Researcher: How does a small helical binder hold on to a long strip of helix where greasy side chains alternate with polar and charged ones? That is the problem posed by this site on a type I restriction modification DNA specificity domain-containing protein from Apilactobacillus kunkeei.

The target, possibly one domain of the protein, is: MTKLGELIELTNGRNSGRIKNDEGYAEYSTFDFKNDINMATDYTHNNDDSSFLTYTGQMLFSVVKGDATIVSEHNKGKIIKDFFIKVDVDTNKIYPWYLCYMINESEVVKREKYLNSKGVNVLRFTSSFFKDLNLNIPNMKEQIKIGDLYKYSTANQYLEKKLADNKKEIVKNYLLGL

The starting 74-residue minibinder is: GVYKFVKQINKYLEKLLKAAKKEDGKKEMKELKEAVEKIAKEFLKAGGYSPEENYYFDVSLKAFYAAFDFVKDR

Modeller: Every structure here, and every gain, loss or tie, is a computed estimate rather than a measurement. The binder's third helix lays Tyr55, Tyr56, Val59, Lys62, Ala63, Ala66 and Phe70 along the target from Leu163 to Ile146. From its first helix, Tyr3 meets target Leu163 and Asn10 hydrogen-bonds to target Asn156 and Glu160. Its tail residues Asp73 and Arg74 form salt bridges with target Lys145 and Glu142, respectively.

Researcher: What does the substitution K62R do in the third helix?

Modeller: Predicted binding is essentially unchanged. Lysine lies against target Tyr152, and arginine keeps that contact while adding a hydrogen bond to it. The bond may merely replace one with water. The starting design remains the incumbent, the best so far.

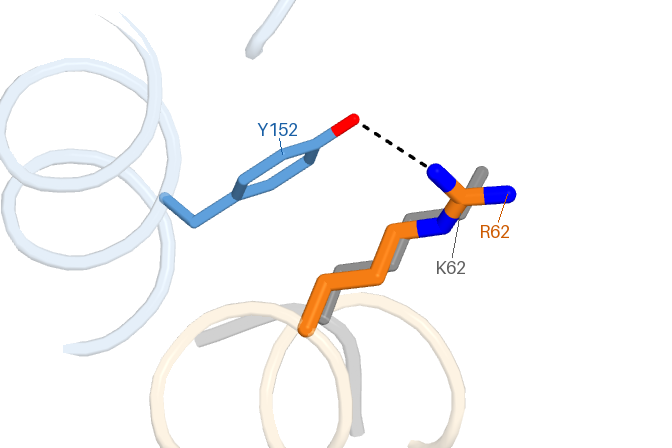
K62R beside target Tyr152, with the old side chain gray, the new one orange and target residues blue. These views use one predicted model apiece and draw its polar contacts as dashes; the text goes by what most predictions agree on, which may be fewer bonds.

Researcher: And L13I together with F70Y?

Modeller: The pair is predicted to impair binding and is dropped. Ile13 grazes target Asn156 as leucine does, Tyr70 keeps phenylalanine's contacts with target Ile146 and Leu149, and binder Ser60 gains a hydrogen bond to Asn156. Those contacts don't explain the loss. A hydroxyl may be unwelcome on that greasy patch, but either substitution could be responsible.

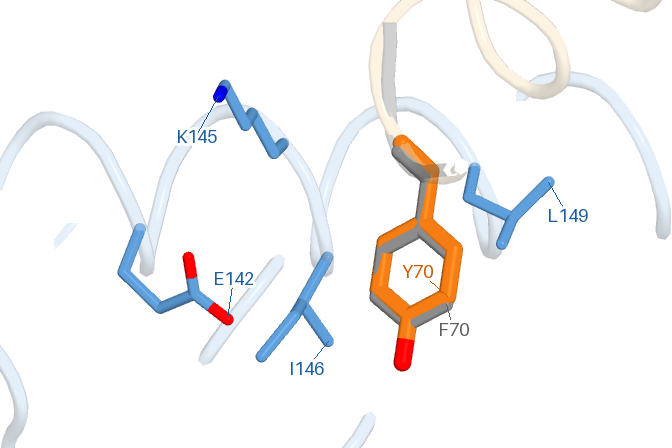
F70Y with target Glu142, Lys145, Ile146 and Leu149.

Researcher: What about A63I, midway along the third helix?

Modeller: It scores far below the incumbent. Alanine sits against target Tyr152 and Asn156, and isoleucine also reaches Ser153. The hydrogen bond from binder Asn10 to Asn156 disappears, while Ser60 gains one. I infer that the helices lie too close here for a bulky side chain, so Ala63 stays.

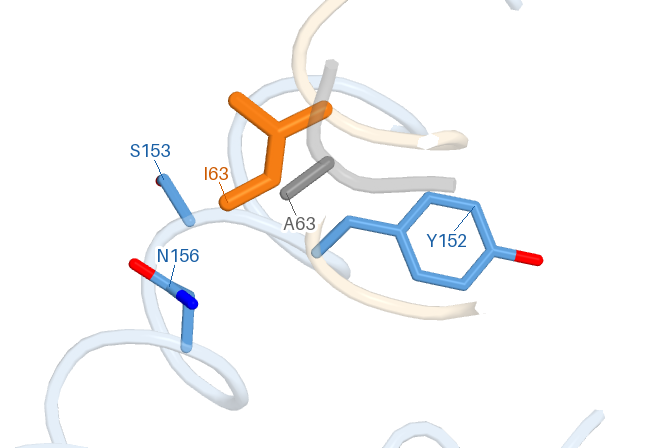
A63I with target Tyr152, Ser153 and Asn156.

Researcher: How does Y56H fare, near the start of that helix?

Modeller: It is predicted to improve binding, and becomes the incumbent. Tyrosine rests against target Leu159 and Leu163. Histidine gives up Leu163, keeps Leu159 and hydrogen-bonds to target Glu160. A smaller, polar ring plausibly suits this border between leucines and a carboxylate.

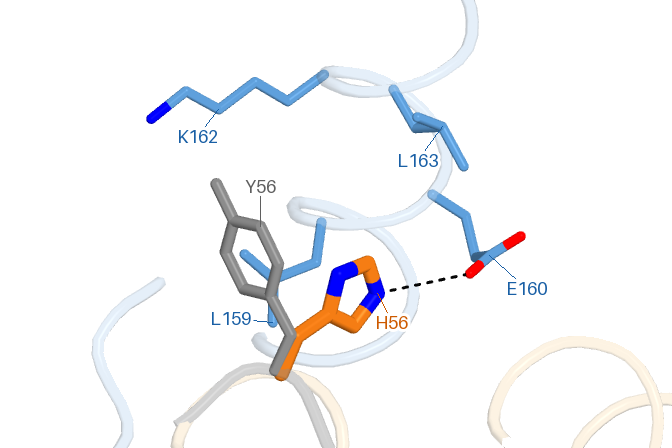
Y56H with target Leu159, Glu160, Lys162 and Leu163.

Researcher: With His56 in place, what comes of S60T and V71H?

Modeller: The modelled interaction gets stronger, and both are carried forward. Thr60 only brushes target Asn156, as serine does, and neither valine nor histidine at 71 has a lasting target contact. The contacts don't explain the gain or assign it to either substitution. His56 even loses its bond to Glu160, so that bond seems dispensable.

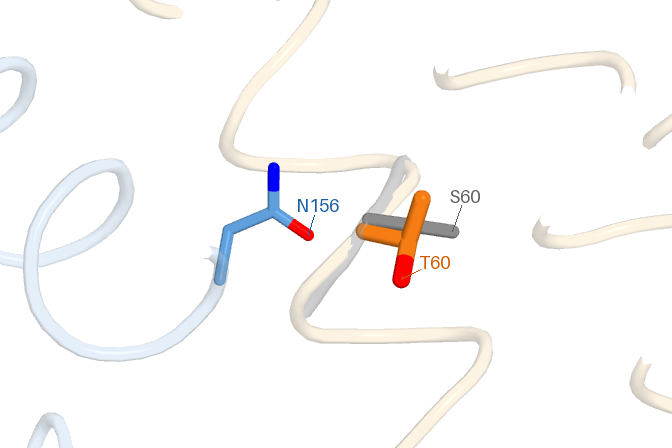
S60T beside target Asn156.

Researcher: What happens with F5Y in the first helix?

Modeller: Predicted binding holds level. Neither ring steadily touches the target, so the added hydroxyl has no evident partner there. The incumbent keeps Phe5.

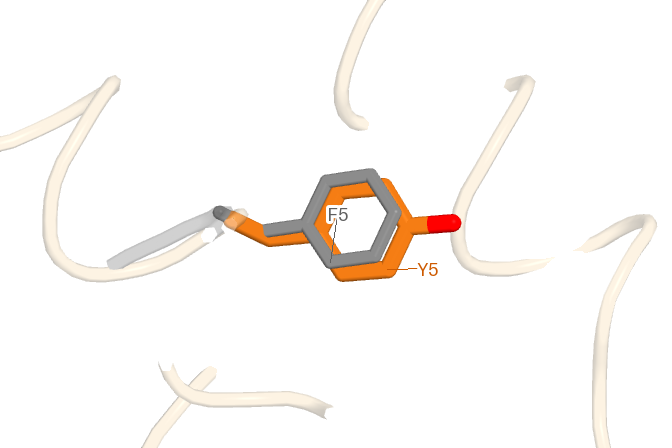
F5Y, with no target residue close enough to draw.

Researcher: And F70H, toward the end of the third helix?

Modeller: Predicted binding is reduced, so Phe70 stays. Phenylalanine spans target Ile146 and Leu149, whereas histidine holds only Leu149. A smaller, more polar ring probably covers this hydrophobic patch less well. Binder Arg74 also ceases to lie near the like charge of target Lys145, but any relief is not enough.

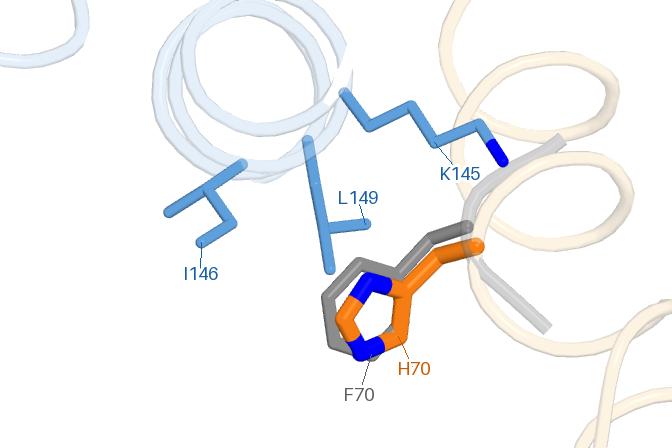
F70H with target Lys145, Ile146 and Leu149.

Researcher: What does F68Y do in the same helix?

Modeller: It scores about even with the incumbent and is not adopted. Although it lies between interface residues in the sequence, position 68 makes no steady target contact with either ring.

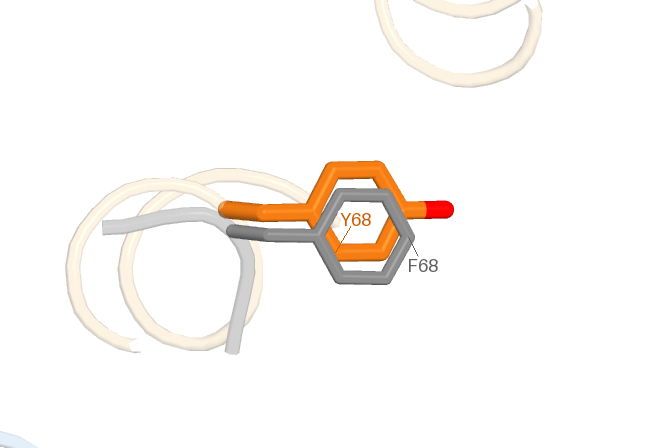
F68Y, with no target residue near enough to show.

Researcher: How about K11R in the first helix?

Modeller: Again, predicted binding is much the same. The positive charge is preserved, and neither side chain engages the target consistently. Lys11 remains.

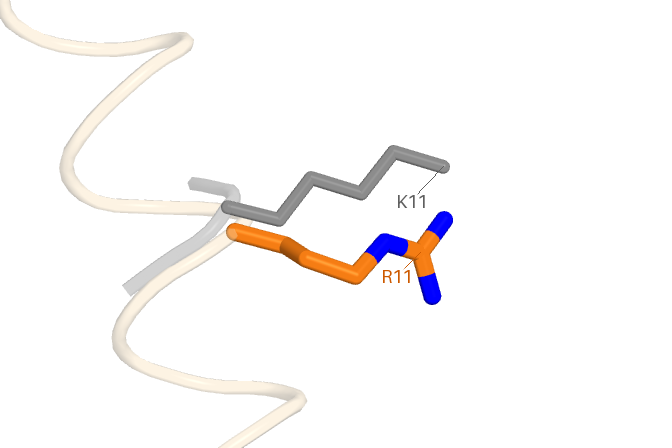
K11R, with no target residue in drawing range.

Researcher: What does a round combining Y55S and D73P give?

Modeller: The modelled interaction gets weaker, and neither is kept. Tyr55 hydrogen-bonds to the backbone of target Met39 and leans on Leu159, while Asp73 pairs with target Lys145. Serine and proline keep none of this. Binder Thr60 gains contact and a hydrogen bond with Asn156, and Arg74 no longer neighbours Lys145, without making up the deficit. With both ends of the interface loosened, I can't apportion the loss.

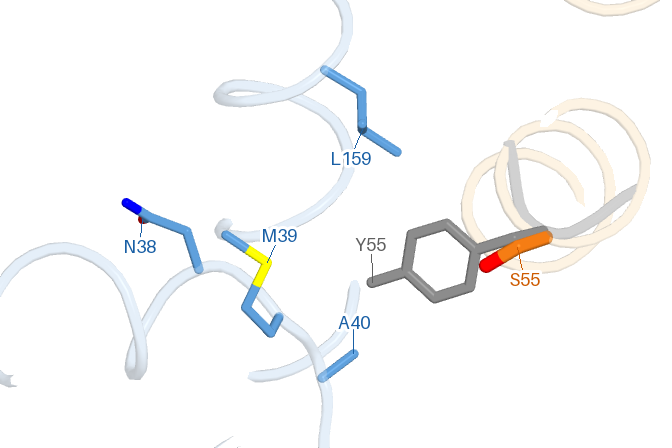
Y55S with target Asn38, Met39, Ala40 and Leu159.

Researcher: And L13A on its own?

Modeller: Predicted binding hardly moves. Leucine's glancing contact with target Asn156 disappears with alanine, which suggests that it contributes little. The incumbent retains Leu13.

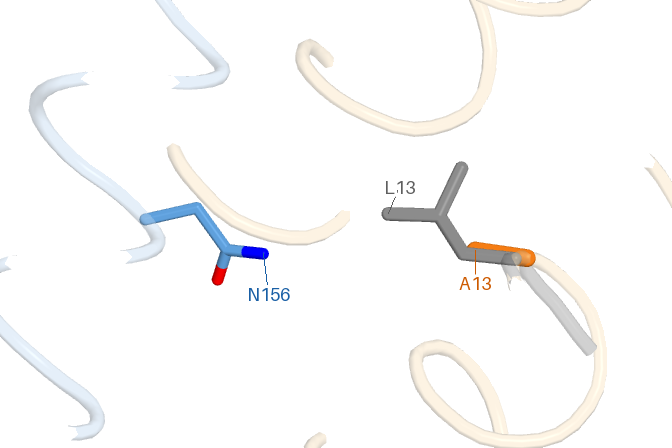
L13A beside target Asn156.

Researcher: What is the result of V59P with R74V?

Modeller: They score far below the incumbent and are discarded. Val59 nestles among target Ala155, Asn156 and Leu159, and Arg74 pairs with Glu142. The variant cannot be placed on the target with confidence, so its contacts are unknown. Proline lacks a backbone NH and could disrupt the binding helix, while valine cannot form a salt bridge. Either or both may matter.

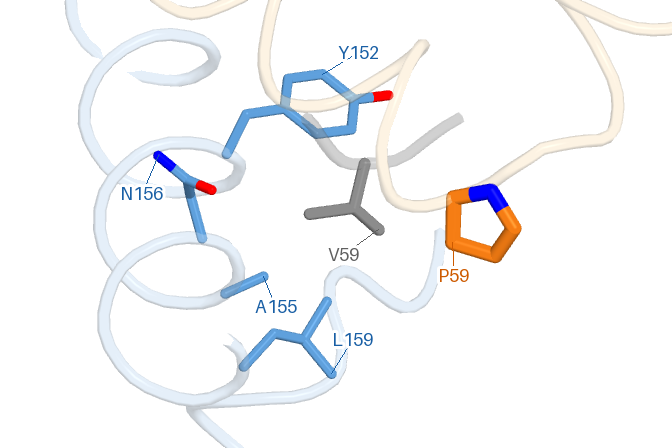
V59P, with the variant laid onto the earlier design's pose, beside target Tyr152, Ala155, Asn156 and Leu159.

Researcher: What if K62R comes with A63E?

Modeller: Predicted binding is sharply reduced, and the incumbent stands. Arg62 again hydrogen-bonds to target Tyr152. Glu63 keeps alanine's contacts and hydrogen-bonds to target Ser153 and Asn156, while Glu160 loses binder Asn10 as a bonding partner and regains His56. Since K62R alone is neutral in the starting design, glutamate is the likelier cause. Crowding and a partly buried charge could outweigh the new bonds.

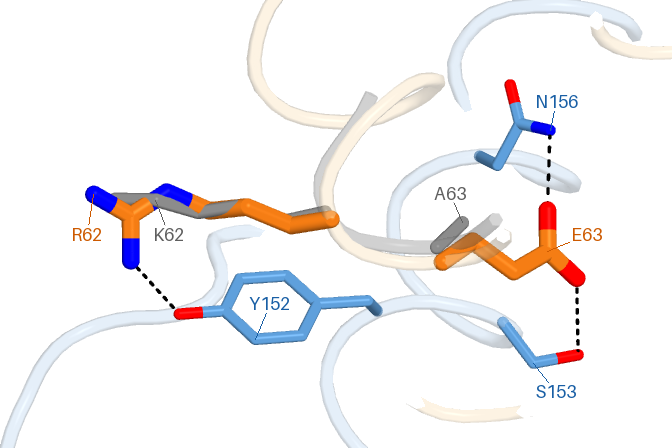
A63E and K62R with target Tyr152, Ser153 and Asn156.

Researcher: And T60L with A63N?

Modeller: This pair is predicted to impair binding and is set aside. Leu60, like threonine, only skims target Asn156. Asn63 retains the contacts with Tyr152 and Asn156 and adds a hydrogen bond to the backbone of target Ser153. The result fits a shortage of room at 63, although leucine's share is not isolated.

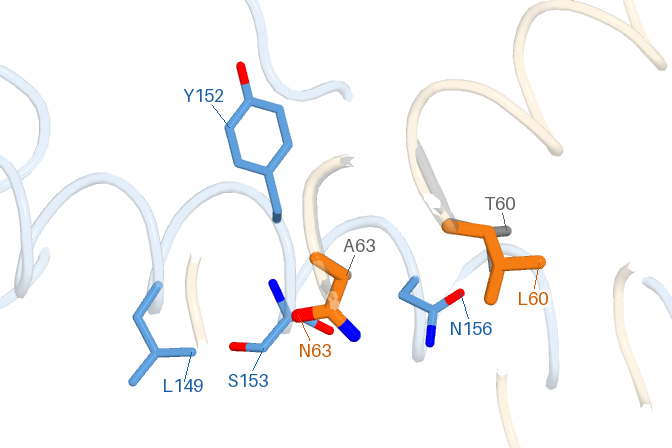
A63N and T60L with target Leu149, Tyr152, Ser153 and Asn156.

Researcher: How does F70L compare?

Modeller: The modelled interaction gets much weaker, so Phe70 stays. Leucine loses target Ile146 and Leu149 and lies against Lys145 instead. Binder Ala63 also loses touch with Asn156, Thr60 gains a hydrogen bond to it, and Arg74 is no longer close to Lys145. Hydrophobicity alone appears insufficient, and phenylalanine's reach and flat shape probably matter too.

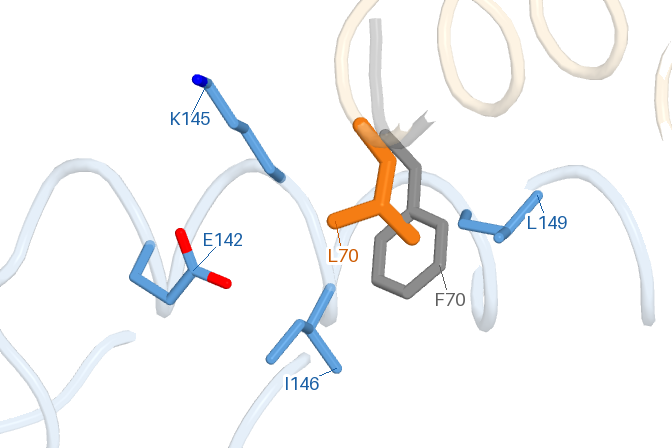
F70L with target Glu142, Lys145, Ile146 and Leu149.

Researcher: What about Y3W, at the start of the first helix?

Modeller: It leaves predicted binding about where it is. Tryptophan rests on target Leu163 just as tyrosine does, and its larger ring finds no further partner. The incumbent keeps Tyr3.

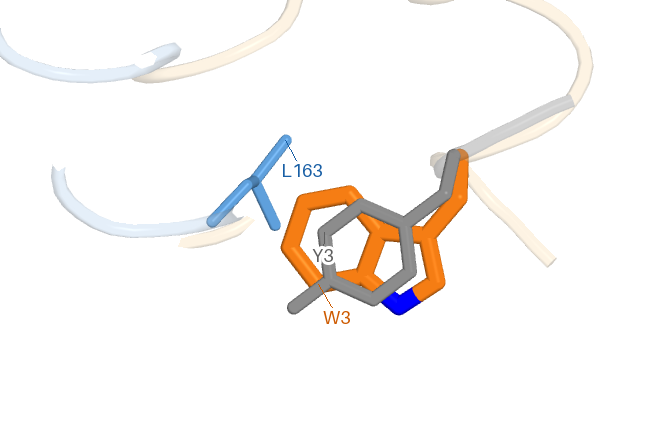
Y3W beside target Leu163.

Researcher: And Y3F together with N10H?

Modeller: That combination scores below the incumbent and is not taken up. Phe3 preserves the contact with target Leu163. His10 keeps the hydrogen bond to target Asn156 but merely touches Glu160, which bonds to binder His56 instead. Losing asparagine's bridge between Asn156 and Glu160 is a plausible cause, though a cost from removing the tyrosine hydroxyl cannot be excluded.

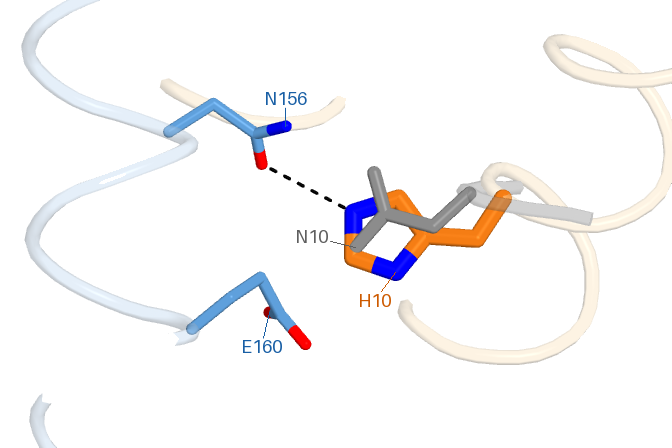
N10H with target Asn156 and Glu160.

Researcher: Which design comes out best overall?

Modeller: The one carrying Y56H, S60T and V71H. It scores far above the start and has a confidently predicted interface, although whether it really binds is unknown.

Its sequence is: GVYKFVKQINKYLEKLLKAAKKEDGKKEMKELKEAVEKIAKEFLKAGGYSPEENYHFDVTLKAFYAAFDFHKDR

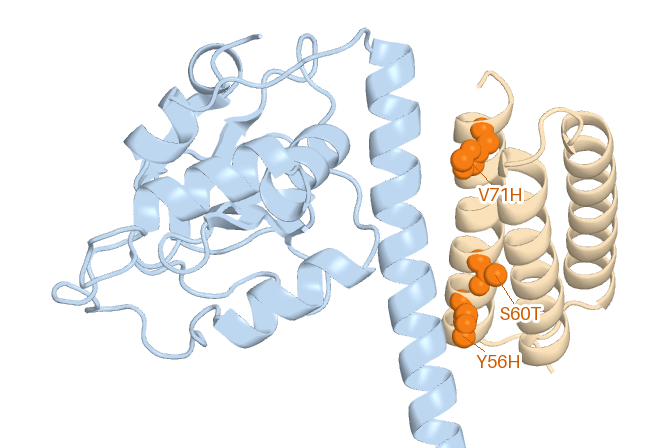
The whole final complex, with the target pale blue, the binder pale orange and side chains that differ from the start as orange spheres.

Researcher: So what does this target want from a binder?

Modeller: The predictions favor phenylalanine at binder position 70, covering target Ile146 and Leu149, and a small alanine at 63 against Tyr152 and Asn156. Beside Leu159 they prefer histidine to tyrosine at 56. They also favor Thr60 and His71 as a pair, for reasons the contacts leave open. Tyrosine or tryptophan serves at 3, and lysine or arginine at 62, while the substitutions tried singly at 5, 11, 13 and 68 make little difference.

The rest of the modelled interface is worth preserving, though its parts are not tested singly. Val59 and Ala66 supply compact nonpolar surfaces, Tyr55 reaches the target's Met39 backbone, Asn10 bridges Asn156 and Glu160, and Asp73 and Arg74 complement Lys145 and Glu142.

The predictions argue against larger side chains at 63, against histidine or leucine at 70 and, less directly, against tyrosine there or proline within the binding helix. They also give no reason to chase hydrogen bonds for their own sake, since on this surface a new bond often accompanies weaker predicted binding.